# Designing an antibody Fv against ComEA

Our target was competence protein ComEA from Oceanospirillales.

Target sequence: MIKHFFTALLVLILSTSSMAFAEGKSAKININTASAKTLDKELKYVGETIAKRIVEYRRKHGNFSSIEELSNVRGIGKKVVEANKKNVVVQ

Starting Fv: VH: QVELVQSGAEVKKPGESLKISCKGSGYTFTDYKIGWVRQAPGKGLEWMGEILPLNSHIEYSPSFQGQVTISADKSISTAYLQWSSLKASDTAMYYCARTEEDSVPFAYWGQGTLVTVSS VL: DIALTQPASVSGSPGQSITISCTGTSSDLRDNNDVSWYQQHPGKAPKLMIYEVSKRPSGVSNRFSGSKSGNTASLTISGLQAEDEADYYCSSAVSIDNPVVFGGGTKLTVL

Predicted complex (target, then binder):
Amino acid sequence: MIKHFFTALLVLILSTSSMAFAEGKSAKININTASAKTLDKELKYVGETIAKRIVEYRRKHGNFSSIEELSNVRGIGKKVVEANKKNVVVQ
Amino acid sequence: QVELVQSGAEVKKPGESLKISCKGSGYTFTDYKIGWVRQAPGKGLEWMGEILPLNSHIEYSPSFQGQVTISADKSISTAYLQWSSLKASDTAMYYCARTEEDSVPFAYWGQGTLVTVSS
Amino acid sequence: DIALTQPASVSGSPGQSITISCTGTSSDLRDNNDVSWYQQHPGKAPKLMIYEVSKRPSGVSNRFSGSKSGNTASLTISGLQAEDEADYYCSSAVSIDNPVVFGGGTKLTVL
């Protein structure tokens, strides 16, 4: 009885959690604070070299004011920006 | 097809101003950086700087910072390289070149503009 | 500052393979895969032959190949042909402060 009660409760929680996770699943990467390691790992089409350039860019020019400003970084163009813009914030 | 067409050869005297152009066609001009590369007679290639026309963000080589002005007019898909006061040492071939979208290298080159500065 | 050192000239006979080297200062190329090679015939604009160390653009013969070992990148041309006679430049994008550097160039002569 407890075992079936737990199983039914888990299924209900997972169902609601799945819907909640789908709606609230937008833990975004802040390009003004993320480390080069995090940028390399989490951004599509961004490897170690490009991730280091993102960090160098914000040290030299200050914080990014928009995701589109990533295009100023050598090796990042429109395709990289479009691929990541839903997963990135600037603060 | 991507094409970069540069303005014609120039013969100038020291102290004169000059603005040369690079018109891009066959692609979305604002999406790609345009670089300028100098080649003095009998010498190698030198990167001078580049511009992203979308927002006019410019990077200059330290060797050319303050020596030239890079600009673009996105309404006519044209990038520019300009001098306020030419020197004889500015005699060179000047190329514009476009990067690939998410790539570093210059995949497309203009035909070059020969600038001759002599007394 | 990064400098890219190339031999001033190399030569080979038709059908042979040749290699042109490009060595950065200290460790500038060791962890940097933004290495490209350009071919320039006299009076012509440069042409991109290799990018990202070893990738060929569409339309470039597979006789051209690139590699990198440590701080030295290499361009290899196999089955050497008369039209391969040109100047060759390596290039790298090193940092935001020094975004693009060209090597000094190598003149290839086909004997």

All structures and binding effects here were computed rather than measured, and they could be mistaken.

## 1. H:V104Q

We began with H:V104Q in CDR-H3 (H: and L: mark the binder's heavy and light chains, each numbered sequentially; target residues have no prefix). The valine lay against R74 and hydrogen-bonded to it through its own backbone.

The model expected binding to hold, so the starting design remained the incumbent, which only an improvement could displace. Glutamine made no lasting contact, and H:D102 lost interactions with G77 and V80. The contacts did not explain why this cost so little.

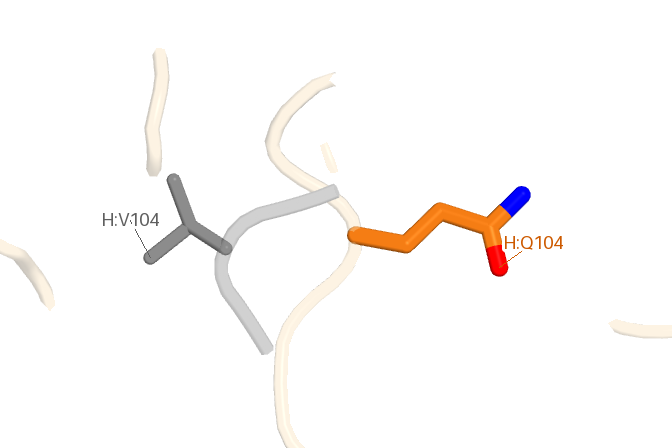
H:V104Q with the old binder laid onto the new pose, old side chain gray and new orange; target residues, blue in close-ups, are too distant to appear. These views use one predicted model apiece and draw its polar contacts as dashes; the text follows the consensus of the predictions, so the two can differ.

## 2. L:A93I

Next came L:A93I in CDR-L3, where the alanine's backbone hydrogen-bonded to R53.

With isoleucine introduced, binding was predicted to weaken. The complex could not be placed reliably, so we could only suspect that branching close to the backbone suited this loop poorly.

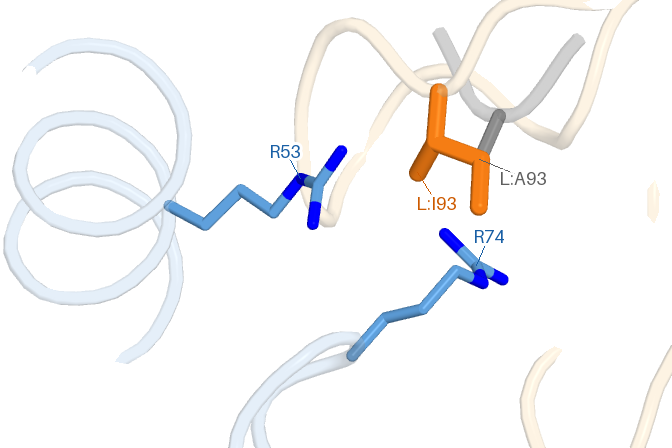
L:A93I with target R53 and R74.

## 3. L:D97Y

Further along that loop, L:D97Y replaced an aspartate that formed a salt bridge with K60.

The substitution seemed inconsequential for predicted binding. Tyrosine rested against K60 and the backbone of L:I96 gained a hydrogen bond to that lysine, while H:D102 lost contacts with G77, K79 and V80. Gains and losses may have cancelled.

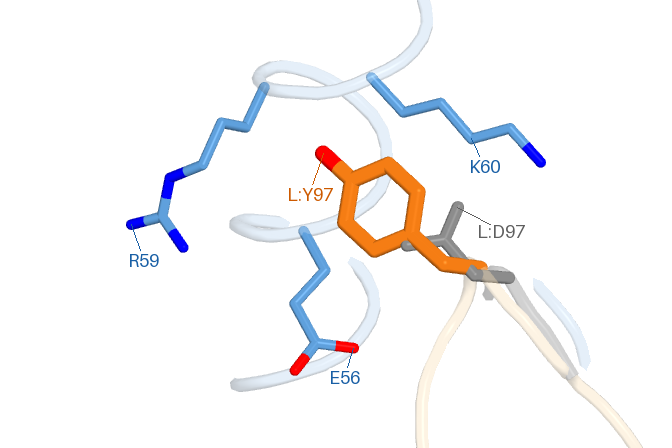
L:D97Y with target E56, R59 and K60.

## 4. H:D31Y

In CDR-H1, H:D31Y made the same exchange at an aspartate paired with K78.

In terms of computed binding, this was a step backward from the incumbent. No trustworthy pose emerged, but losing the charge opposite K78 was a plausible cause.

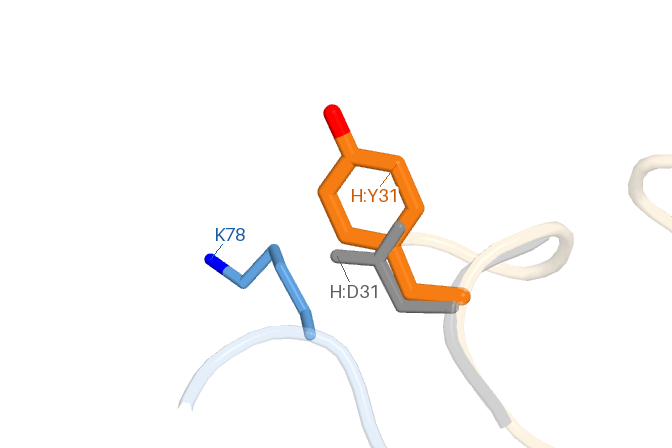
H:D31Y with target K78.

## 5. H:K33H

H:K33H changed a CDR-H1 lysine that leaned on N72 and hydrogen-bonded to its backbone.

Applied to the incumbent, it was neutral in the prediction. Histidine still touched N72, without the hydrogen bond; L:D34 reached T49, and L:I96 left Y57. That particular bond was apparently dispensable.

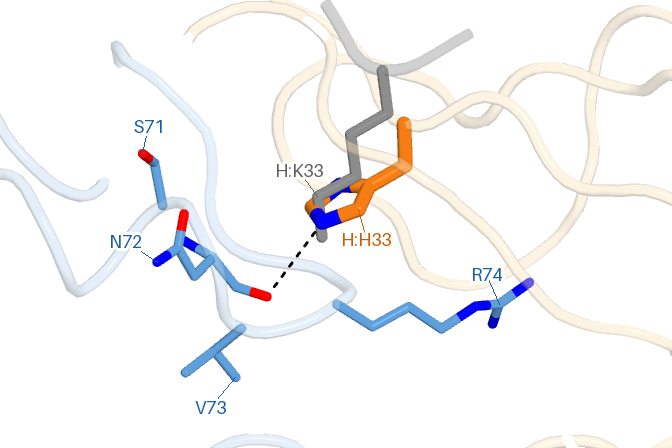
H:K33H with target S71, N72, V73 and R74.

## 6. H:D31Q

H:D31Q brought us back to the aspartate salt-bridged to K78.

Here the model expected binding to fall, and it offered no dependable structure. Glutamine is polar but uncharged, so this result and the tyrosine's together suggested that the negative charge mattered.

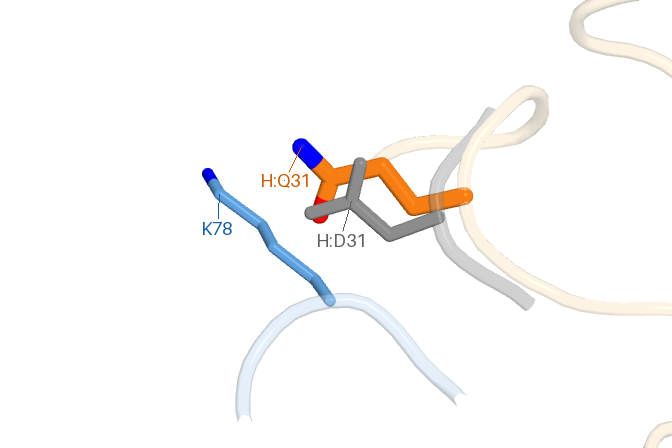
H:D31Q with target K78.

## 7. H:N55S

In CDR-H2, H:N55S shortened a side chain that hydrogen-bonded to N72.

With serine in place, predicted binding stayed about the same. The bond to N72 survived, and H:H57 gained contact with the target's H61. A small hydroxyl could probably do the amide's job.

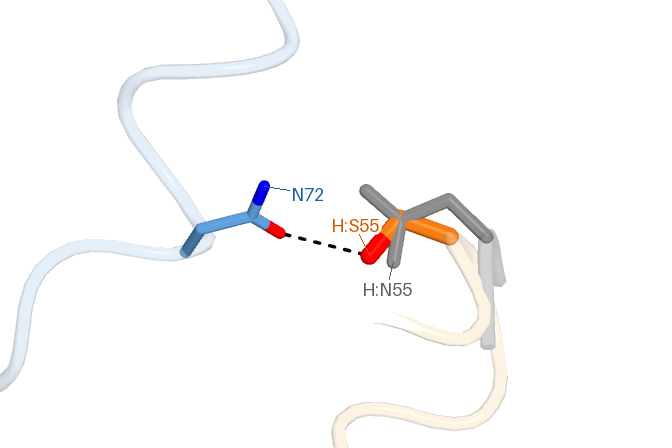
H:N55S with target N72.

## 8. H:E50Y

The next candidate, H:E50Y, replaced the CDR-H2 glutamate that formed a salt bridge with R74.

It appeared strongly unfavorable to modelled binding. The pose was too uncertain to read, though an uncharged ring would presumably deprive R74 of its partner and might also crowd it.

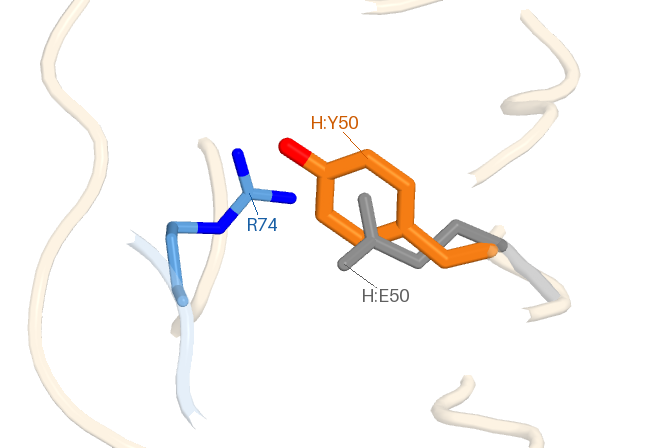
H:E50Y laid onto the earlier design's pose, with target R74.

## 9. H:P105Y

H:P105Y changed a CDR-H3 proline that had no persistent contact with the target.

For predicted binding this was an improvement, and the candidate became the incumbent. Tyrosine made no persistent contact either. However, H:K33 gained hydrogen bonds to the backbone of S71 and V73, and H:H57 settled against the target's H61. The benefit was probably indirect: proline restricts the backbone, and exchanging it for tyrosine may have changed how the loops sat.

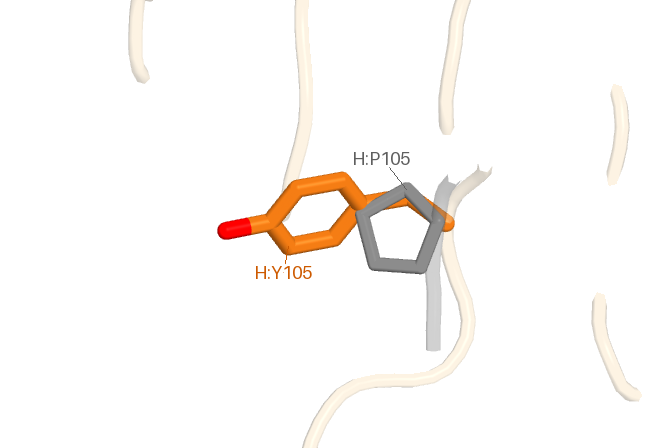
H:P105Y, with no target residue near enough to draw.

## 10. H:E101D

On that new background, H:E101D shortened a CDR-H3 glutamate that hydrogen-bonded to the backbone of K79.

The substitution disfavored computed binding. Aspartate bonded to the backbone of both K78 and K79, while H:H57 gained a hydrogen bond to N72 and lost its contact with target H61. These contacts gave no clear explanation, and they reminded us that extra hydrogen bonds need not make a better design.

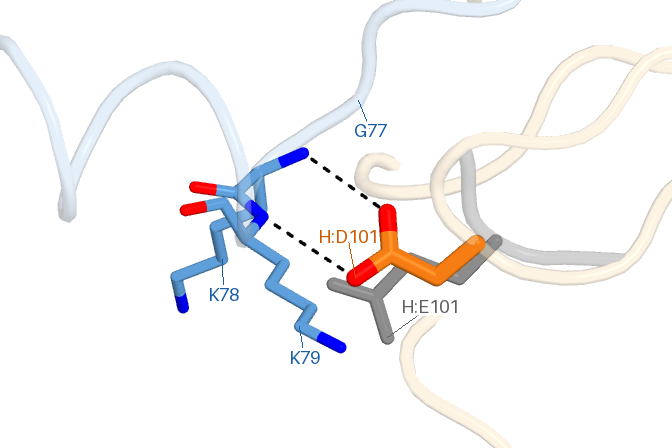
H:E101D with target G77, K78 and K79.

## 11. H:V104E

H:V104E put an acid in place of the valine that lay against R74 and bonded to it through its backbone.

The model expected binding to fall sharply and could not settle on a pose. Since similarly sized glutamine had been tolerated, albeit before H:P105Y, charge was the likelier culprit. Perhaps the carboxylate was poorly placed in an already acidic loop.

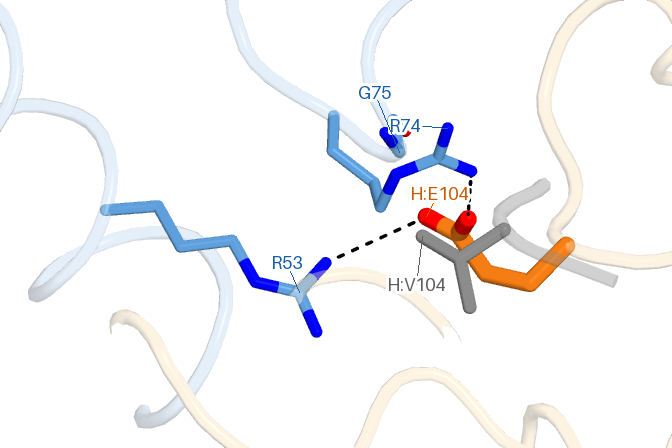
H:V104E with target R53, R74 and G75.

## 12. H:D102E

H:D102E lengthened a CDR-H3 aspartate that nestled against G77, K79 and V80 and hydrogen-bonded to the backbone of G77 and V80.

Once glutamate was introduced, binding was predicted to weaken. Of those contacts only K79 remained, and H:H57 lost touch with target H61. A target helix begins here, and aspartate likely had just the reach to meet its exposed backbone amides.

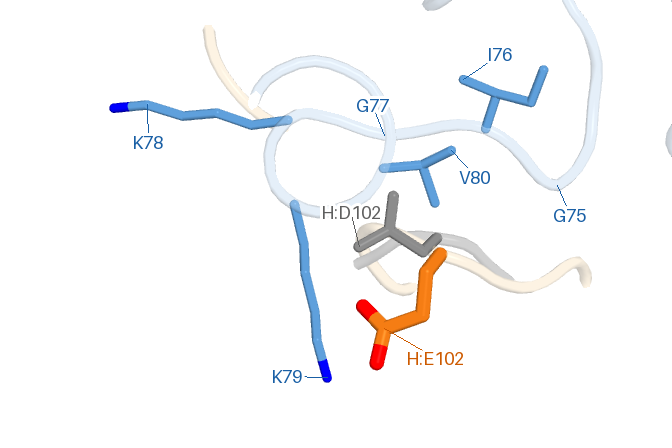
H:D102E with the target stretch from G75 to V80.

## 13. L:A93Y

L:A93Y revisited the alanine whose backbone bonded to R53.

In the incumbent, it seemed to make little difference to modelled binding. Tyrosine lay against R53 and R74 without that bond, while H:D102 lost its K79 contact and its hydrogen bond to V80. A large residue could evidently fit, its new packing perhaps offsetting the losses.

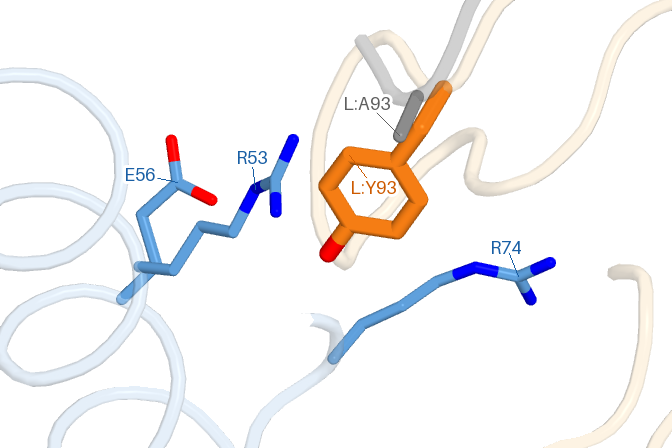
L:A93Y with target R53, E56 and R74.

## 14. L:A93Q

L:A93Q placed a flexible, polar side chain at the same alanine, with its backbone bond to R53.

For predicted binding, this was a step back. Glutamine hydrogen-bonded to R53 and touched both R53 and R74, so the contacts alone did not account for the decline. Immobilizing and partly burying the amide may have cost more than it returned.

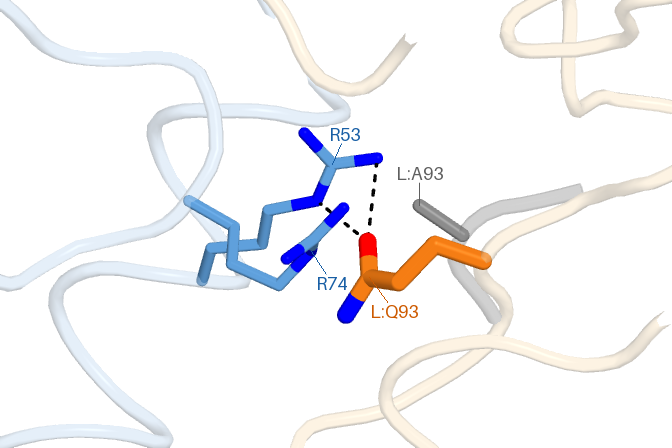
L:A93Q with target R53 and R74.

## 15. H:E50I

H:E50I put a hydrophobic residue where glutamate both touched R74 and paired with its charge.

Applied to the incumbent, it heavily disfavored computed binding. Isoleucine found no stable target contact, H:K33 stopped resting on N72, and L:I96 lost a backbone hydrogen bond to E56. As with tyrosine, the missing salt bridge was the likeliest cause.

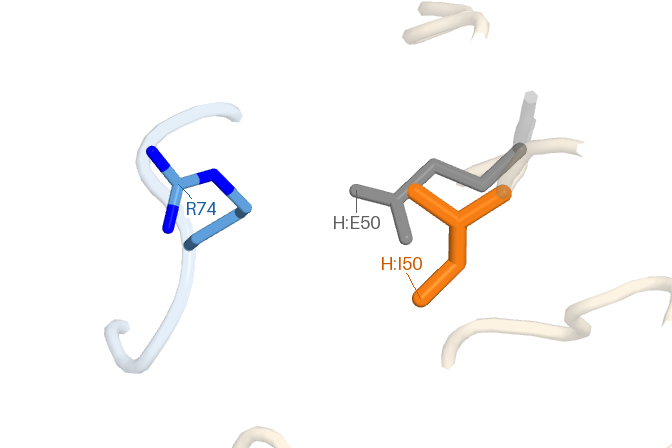
H:E50I with target R74.

## 16. L:D34P

In CDR-L1, L:D34P replaced the aspartate salt-bridged to R53.

The model expected binding to drop. Proline only grazed R53, so the lost charge pair probably mattered, although a stiffer backbone could also have contributed.

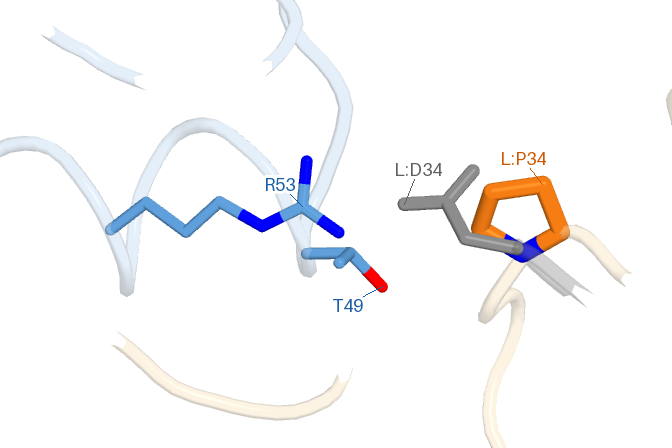
L:D34P with target T49 and R53.

## 17. H:H57T

H:H57T changed the CDR-H2 histidine that sat against the target's Y57, H61 and N72.

With threonine there, binding was predicted to weaken greatly. We had no reliable geometry to inspect, but a short, branched side chain probably could not cover the surface that the flat ring had spanned.

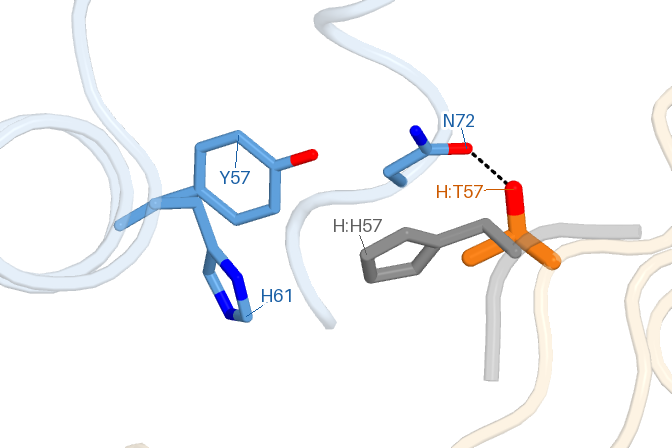
H:H57T with target Y57, H61 and N72.

## 18. L:V100D

L:V100D put an acid in place of a CDR-L3 valine that lay against R74.

It appeared highly favorable to predicted binding, and this candidate became the incumbent. Aspartate formed a salt bridge with R74, while H:K33 traded its packing against N72 for a hydrogen bond to the backbone of I76. Arginine can engage several carboxylates at once, and this one was probably well placed to complement H:E50.

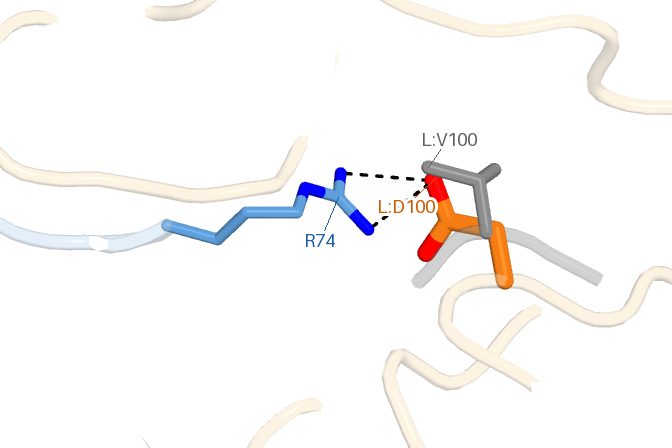
L:V100D with target R74.

## What the predictions favored

The best design carried H:P105Y and L:V100D. Its predicted binding was far better than that of the starting design, and its interface was modelled with moderate confidence.

Final Fv: VH: QVELVQSGAEVKKPGESLKISCKGSGYTFTDYKIGWVRQAPGKGLEWMGEILPLNSHIEYSPSFQGQVTISADKSISTAYLQWSSLKASDTAMYYCARTEEDSVYFAYWGQGTLVTVSS VL: DIALTQPASVSGSPGQSITISCTGTSSDLRDNNDVSWYQQHPGKAPKLMIYEVSKRPSGVSNRFSGSKSGNTASLTISGLQAEDEADYYCSSAVSIDNPDVFGGGTKLTVL

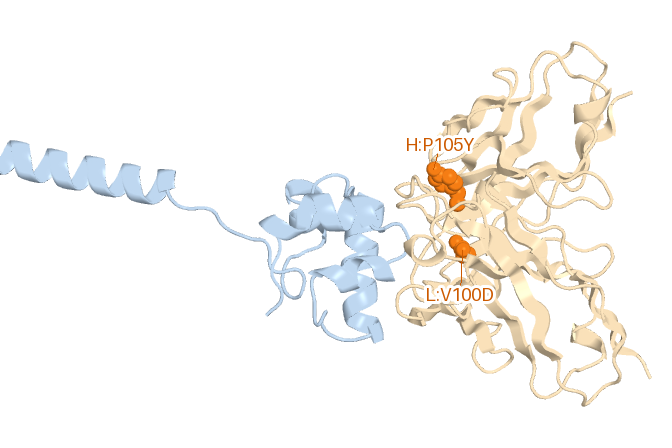
The whole final complex, with the target pale blue, the binder pale orange and side chains that differ from the start as orange spheres.

So what did this target want? Above all, the predictions favored well-placed acids against its basic residues: H:E50 and L:D100 at R74, H:D31 at K78, and L:D34 at R53. They also favored the ring of H:H57 against Y57, H61 and N72, and tyrosine over proline at H:105. Along the target backbone from G77 to V80, length mattered, with glutamate preferred at H:101 and aspartate at H:102.

There was some latitude, since H:K33H, H:N55S, H:V104Q, L:A93Y and L:D97Y were each about neutral. The predictions argued against removing the key acids, putting threonine at H:57, or placing isoleucine or glutamine at L:93. They also argued against adding negative charge indiscriminately. Valines at H:104 and L:100 both touched R74, yet glutamate at the first was strongly disfavored and aspartate at the second strongly favored.